# Changing a minibinder against a DUF3347 domain-containing protein

The target is a DUF3347 domain-containing protein from Bacteroidota.

Target sequence: MKKLVFIWIMLSGFSTFAQNTKLHYDNYINAKTALVNSDNKTAEKAISTFYEAIKNDDNFTQKAQLQKAAEKLTKASNDLEKQRAAFNEVSTIMWKLVKNSDKVNHVVYYQYCPMKKSYWLSNEKEIKNPYYGSSMLTCGKVAETKK

Starting binder: SELERQKRAFKEFIKDFLDWARDAFRNGEDAEEEMLYYARLVKNLYRRLLRKARRAGDMEMAREFEKAYRDFLREARKIMRELRRQQ

Computed backbone of the complex, before any changes:
Amino acid sequence: MKKLVFIWIMLSGFSTFAQNTKLHYDNYINAKTALVNSDNKTAEKAISTFYEAIKNDDNFTQKAQLQKAAEKLTKASNDLEKQRAAFNEVSTIMWKLVKNSDKVNHVVYYQYCPMKKSYWLSNEKEIKNPYYGSSMLTCGKVAETKK
Amino acid sequence: SELERQKRAFKEFIKDFLDWARDAFRNGEDAEEEMLYYARLVKNLYRRLLRKARRAGDMEMAREFEKAYRDFLREARKIMRELRRQQ
Repeated sequence: MKKLVFIWIMLSGFSTFAQNTKLHYDNYINAKTALVNSDNKTAEKAISTFYEAIKNDDNFTQKAQLQKAAEKLTKASNDLEKQRAAFNEVSTIMWKLVKNSDKVNHVVYYQYCPMKKSYWLSNEKEIKNPYYGSSMLTCGKVAETKK
Repeated sequence: SELERQKRAFKEFIKDFLDWARDAFRNGEDAEEEMLYYARLVKNLYRRLLRKARRAGDMEMAREFEKAYRDFLREARKIMRELRRQQ
């Protein structure tokens, strides 16, 4: 009889459910960092990793909204400027998830560039703008801080 | 080329900055200090890109950067005069 194997599988599923906000945030930060560096190949891979992790996670309340925004971002893969334009929508949804999350238990800065009217999240207070890239300006300010 | 990408990004930032400054003026916002800060960033970027184009021997690109910066200064000065009149 396979009852013990069945029980073990069910319990393993529960553990994965509880921890995923930090994973999605860390995947987001990898994508943001690649955009800051103007590294198109790394950005495409990081965005794909971010989207796939969200798509495969059935267990958070904003999944449909975040998954739809992340999909839009993946479909802009041929045009770094188009990817940057879509990234703002992802960023605003990520802030809603991260702002009040117990699973992201460190300081997060919600940063804003008035020239692009666009947001991003960062582990660092220093402004490194993902919408103009590494050859461009430190355009931006801290809009809000999560403690 | 990398210079061609940098030219597009420079022109894009300038356009975005001028649009932002015009909106601040239309909304009666006190944006003078912020405008001066970003104008300084544009100046520093312009100087670096101009040097890069000249070192590469790309004098056509150098002239394009110079024109873009001159046009930027003209428009930025117009906006600054209007903001100061609101004061």

Every structure and effect described here comes from computational prediction, not from measurement.

## The two binder helices and the target's Pro114–Lys117 stretch

Round 1. What happens when the starting binder takes D16L and W20L, both in helix 1?

Result: Predicted binding is far weaker. The binder's Asp16 normally forms a salt bridge with the target's Lys116, hydrogen-bonds to Tyr132 and rests against Met115, while Trp20 covers target Pro114 and Met115. Leucine supplies neither the charge nor the broad ring, but the variant cannot be placed reliably, and either loss could be responsible.

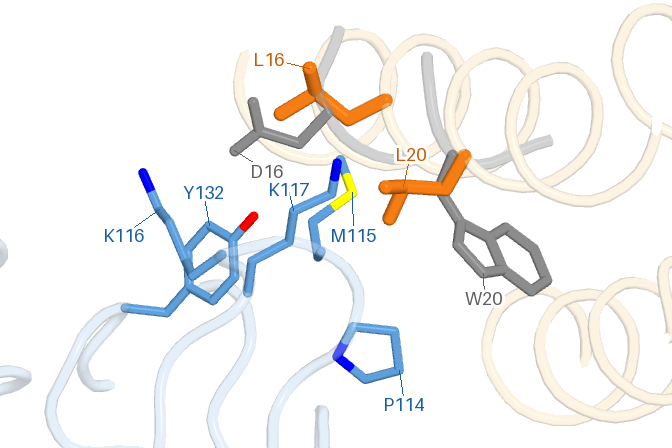
D16L and W20L, with old side chains gray, new ones orange, and target residues Pro114, Met115, Lys116, Lys117 and Tyr132 blue. Throughout, dashed lines are the polar contacts of just the one model drawn; only those that persist from model to model count as bonds in the text.

Round 2. How does the binder fare with D16F and F17Y, neighbours in helix 1?

Result: It ranks far worse, with no dependable bound arrangement. Phenylalanine cannot reproduce Asp16's polar bonds, and tyrosine adds a hydroxyl to a ring that lay against the target's nonpolar Met115.

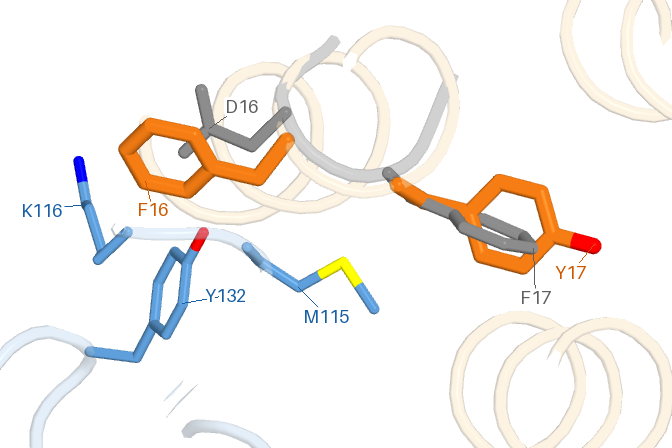
D16F and F17Y, laid onto the earlier design's pose beside target Met115, Lys116 and Tyr132.

Round 3. What do D23E in helix 1 and Y37E in helix 2 do?

Result: Predicted binding is about the same. Glu23 preserves Asp23's salt bridge to the target's Lys117, and replacing Tyr37 costs only a glancing contact with target Thr138. The starting design remains the current lead.

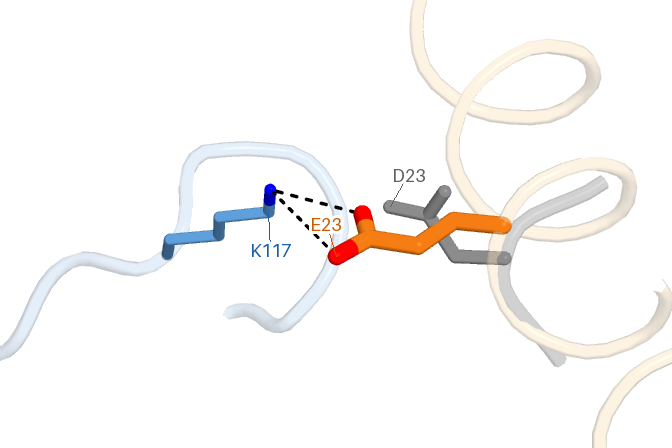
D23E beside target Lys117.

Round 4. Where does Q6A in helix 1, with Y38D in helix 2, leave the design?

Result: It is a far poorer predicted binder, with no trustworthy placement. Gln6 only grazed the target's Met136, whereas Tyr38 lay against target Pro114, Met115 and Cys139. A short, charged residue on that nonpolar patch is the likelier cause, though the changes are not separated.

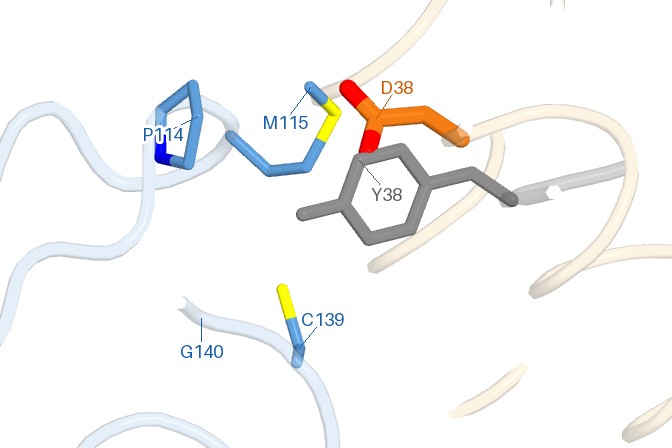
Y38D with target Pro114, Met115, Cys139 and Gly140.

Round 5. What is the effect of Q6R alone, early in helix 1?

Result: The design ranks about level with the current lead. Glutamine's faint contact with the target's Met136 gives way to an arginine without a consistent partner, suggesting a peripheral position.

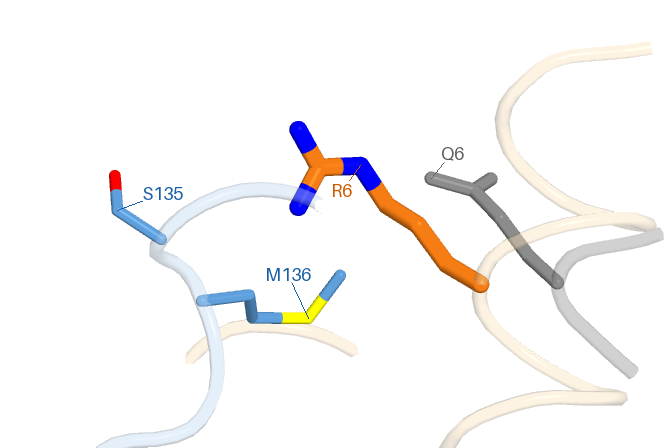
Q6R near target Ser135 and Met136.

Round 6. How do E12R in helix 1 and Y38W in helix 2 affect the ranking?

Result: The variant ranks worse. Glu12's salt bridge with the target's Lys116 becomes a close approach of two positive charges. Trp38 keeps tyrosine's partners and adds target Gly140, while the binder's Trp20 loses target Pro114. Repulsion is a plausible cause, but the larger ring may contribute.

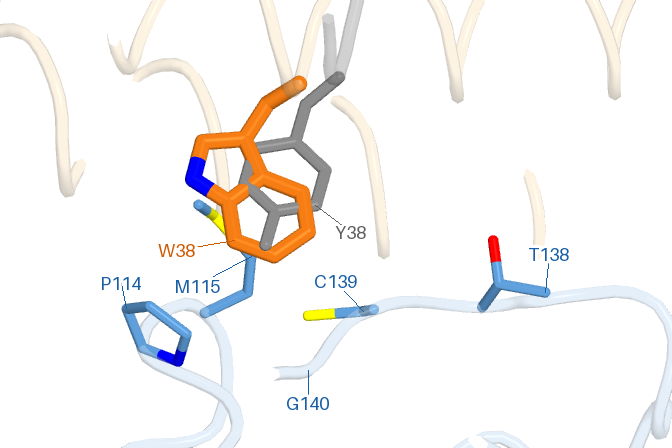
Y38W with target Pro114, Met115, Thr138, Cys139 and Gly140.

Round 7. What if D16F is paired with D23E, further along helix 1?

Result: Predicted binding is far weaker, and the bound position is uncertain. Because D23E was tolerated in round 3, suspicion falls on the loss of Asp16 and its polar bonds to the target's Lys116 and Tyr132.

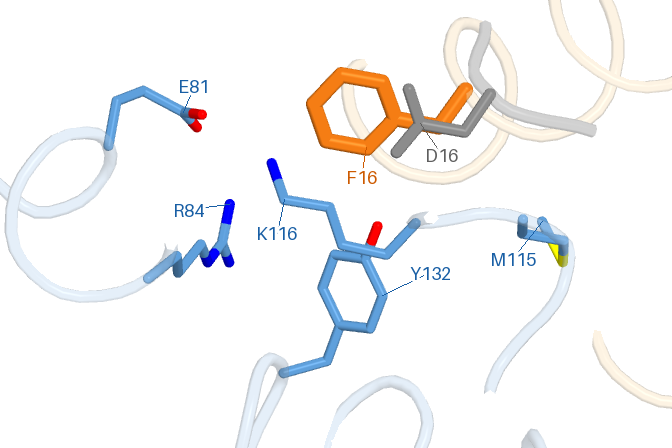
D16F with target Glu81, Arg84, Met115, Lys116 and Tyr132.

## The target's Tyr132–Lys141 stretch

Round 8. What follows from E12L in helix 1 and L41Y in helix 2?

Result: This is a comparable predicted binder, and the current lead stays. Leu12 trades the salt bridge to target Lys116 for packing against Tyr132. Where Leu41 skimmed the target's Leu137 and Thr138, Tyr41 presses against both and hydrogen-bonds to the Thr138 backbone. Elsewhere, binder Gln6 and Leu49 gain target Met136, while Trp20 and Asp23 lose target Pro114 and Lys117, respectively. Gains and losses may cancel.

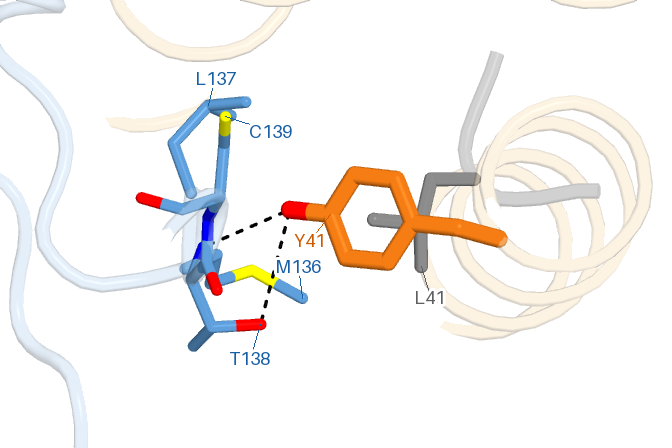
L41Y with target Met136, Leu137, Thr138 and Cys139.

Round 9. How does the design respond to L45E in helix 2?

Result: It is a better predicted binder and becomes the current lead. Leu45 lay against the target's Met136 and Leu137; Glu45 keeps Met136 and hydrogen-bonds to Ser135. The binder's Gln6 and Ala9 also engage target Ser134 and Ser135, respectively, although Asp23 loses its salt bridge. Glutamate suits a serine hydroxyl, but the gain may reflect a broader resettling against this loop.

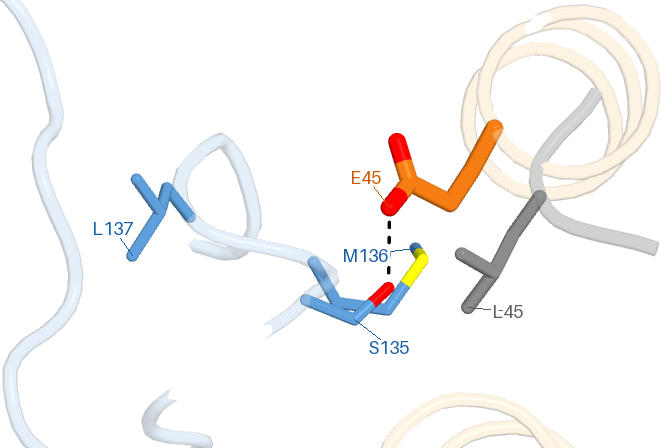
L45E with target Ser135, Met136 and Leu137.

Round 10. With Glu45 in place, what do F13I in helix 1 and E34D in helix 2 bring?

Result: Predicted binding is far stronger, and both changes join the current lead. Phe13 touched the target's Met115, Tyr132, Met136 and Cys139; the smaller Ile13 keeps Tyr132 and Met136. Asp34 retains Glu34's salt bridge to target Lys141. The binder's Asp23 regains target Lys117, and Tyr37 meets target Thr138 with a hydrogen bond, while the recent Gln6 and Ala9 contacts disappear. Smaller side chains may let the helices seat better, but neither change can be credited alone.

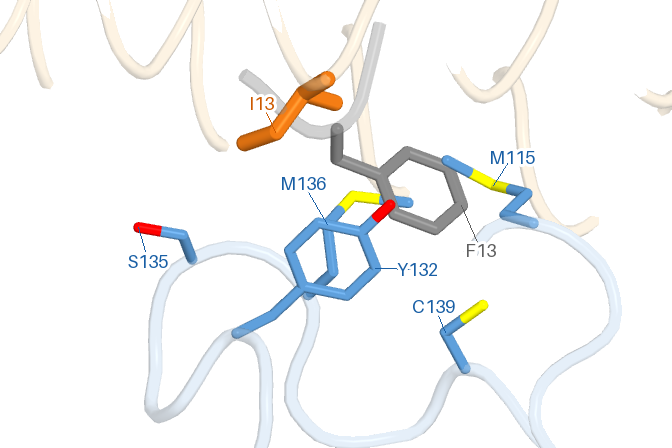
F13I with target Met115, Tyr132, Ser135, Met136 and Cys139.

Round 11. What does R48S in helix 2 do to this current lead?

Result: The ranking hardly moves, and the change is not kept. Arg48 only brushed the target's Ser135, and serine finds no lasting contact, so there seems to be little to lose.

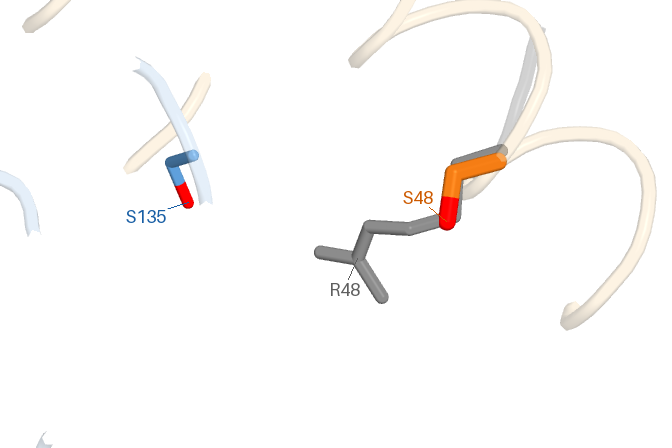
R48S near target Ser135.

## Around the target's Met115 and Cys139

Round 12. How does E12Y in helix 1, combined with Y38M in helix 2, perform?

Result: The pair makes a poorer predicted binder. Tyr12 removes a like-charge approach to the target's Glu81, which it merely grazes, but also gives up the Lys116 salt bridge. Met38 keeps target Met115 and Cys139 but misses Pro114. Either the lost charge or the lost ring could matter.

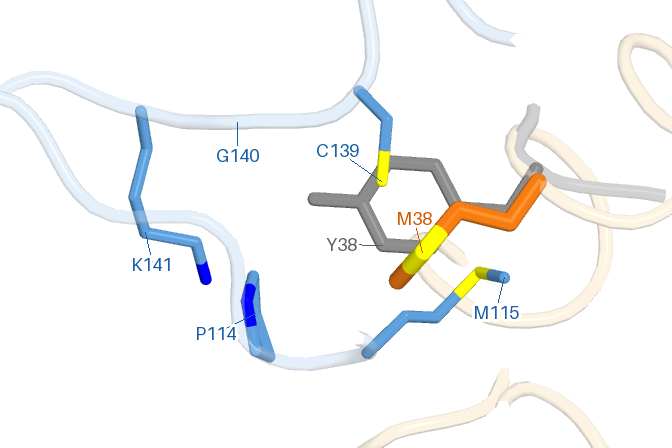
Y38M with target Pro114, Met115, Cys139, Gly140 and Lys141.

Round 13. What is the outcome of F17G in helix 1?

Result: Predicted binding is weaker. Phe17 rested on the target's Met115, which glycine scarcely reaches. This lone change shows that the position matters, probably through nonpolar packing, although glycine also tends to destabilize helices.

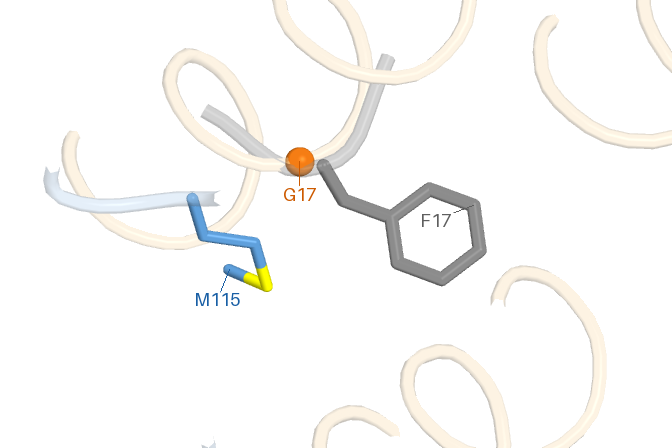
F17G beside target Met115.

Round 14. Where do W20K in helix 1 and L41H in helix 2 place the design?

Result: It ranks far worse, without a reliable bound structure. In the current lead, Trp20 covers the target's Pro114 and Met115, and Leu41 sits against target Met136 and Cys139. Both replacements are more polar, which probably suits these surfaces poorly.

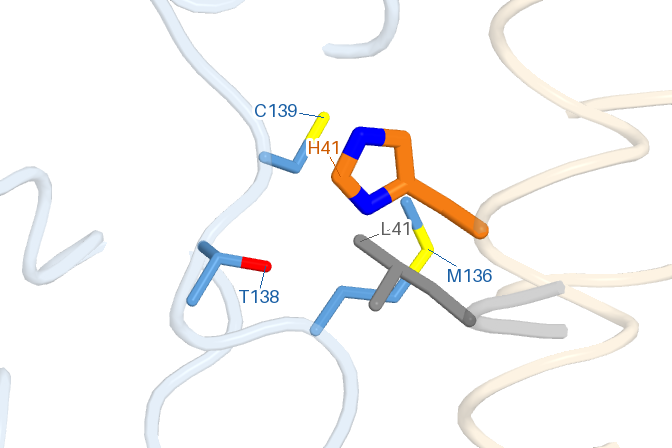
L41H with target Met136, Thr138 and Cys139.

## Helix 2 and the target loops

Round 15. What happens with E45F in helix 2?

Result: Predicted binding is essentially unchanged. Phe45 still touches the target's Ser135 but loses the hydrogen bond, while the binder's Arg48 gains one to the target's Ser134 backbone. Glutamate's bond therefore appears dispensable in this background.

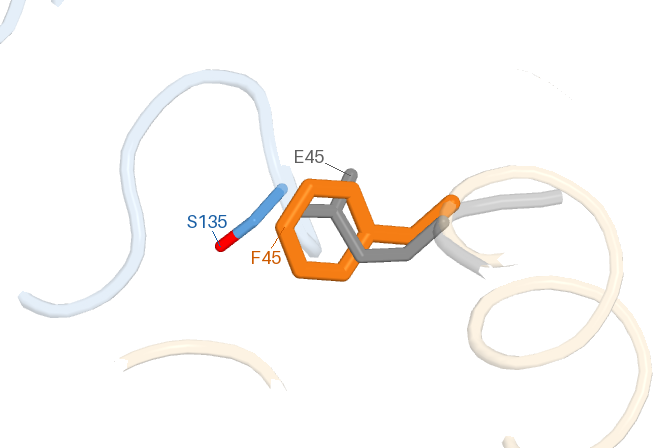
E45F beside target Ser135.

Round 16. How does L41Q in helix 2 compare with the current lead?

Result: It ranks about the same. Gln41 keeps leucine's contact with the target's Met136, exchanges Cys139 for Thr138, and hydrogen-bonds to Thr138 and the backbone of Leu137 and Thr138. Those bonds may only repay the cost of taking a polar group out of water.

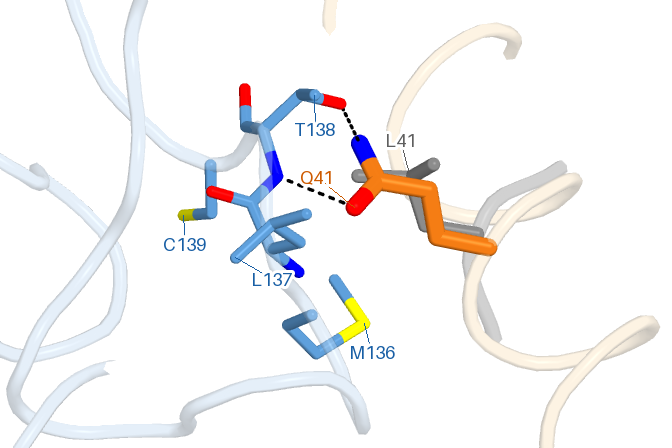
L41Q with target Met136, Leu137, Thr138 and Cys139.

Round 17. What comes of V42I and E45L, both in helix 2?

Result: The variant is a similar predicted binder and is not adopted. Ile42 meets the target's Met136 as valine did. Leu45 touches target Ser135 without a hydrogen bond, and binder Arg48 again reaches the target's Ser134 backbone. Glutamate's advantage in round 9 may thus depend on the surrounding residues.

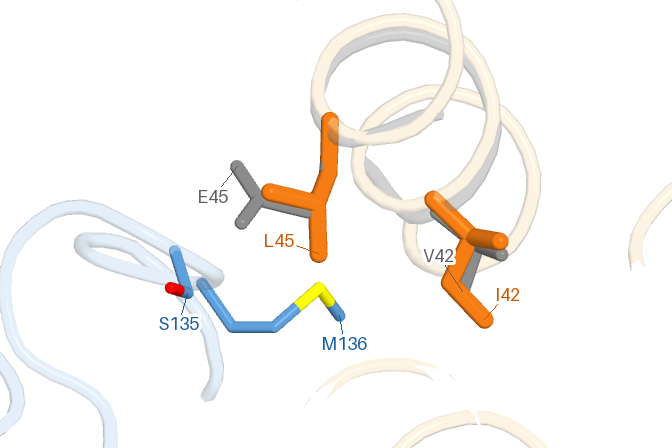
V42I and E45L with target Ser135 and Met136.

Round 18. What do D16P in helix 1 and Y38I in helix 2 do together?

Result: Predicted binding is far weaker, and no convincing placement emerges. Proline removes Asp16's bonds to the target's Lys116 and Tyr132 and may distort the helix. Isoleucine lacks the ring that spanned target Pro114, Met115 and Cys139. Their separate effects are unknown.

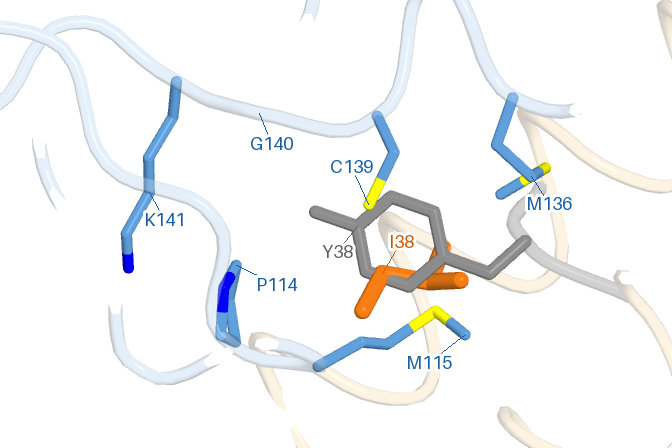
Y38I with target Pro114, Met115, Met136, Cys139, Gly140 and Lys141.

## The whole interface

The best design overall comes from round 10. It carries F13I, E34D and L45E and ranks far better than the start.

Final binder: SELERQKRAFKEIIKDFLDWARDAFRNGEDAEEDMLYYARLVKNEYRRLLRKARRAGDMEMAREFEKAYRDFLREARKIMRELRRQQ

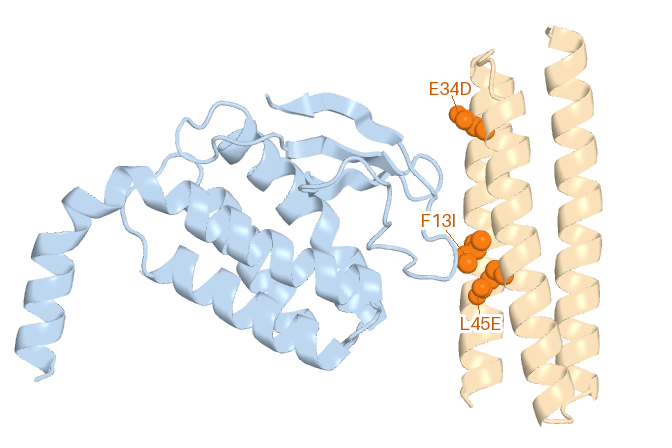
The final complex, with the target pale blue, the binder pale orange, and side chains that differ from the start as orange spheres.

The predictions favor aromatic binder residues around the target's Met115: Phe17, Trp20 and Tyr38, the latter two also covering Pro114. They favor acids facing the target's lysines, with binder Glu12 and Asp16 at Lys116, Asp23 at Lys117, and Asp34 at Lys141. The best design also sets aliphatic Ile13, Leu41 and Val42 against target Met136, and hydrogen-bonds Tyr37 and Glu45 to target Thr138 and Ser135.

Binder positions 6 and 48 appear permissive, position 41 accepts glutamine, and position 45 accepts nonpolar residues in the final background. The predictions argue against glycine at 17, a positive charge at 12, and replacing Asp16, Trp20 or Tyr38, although all but the first of these warnings rest on paired changes.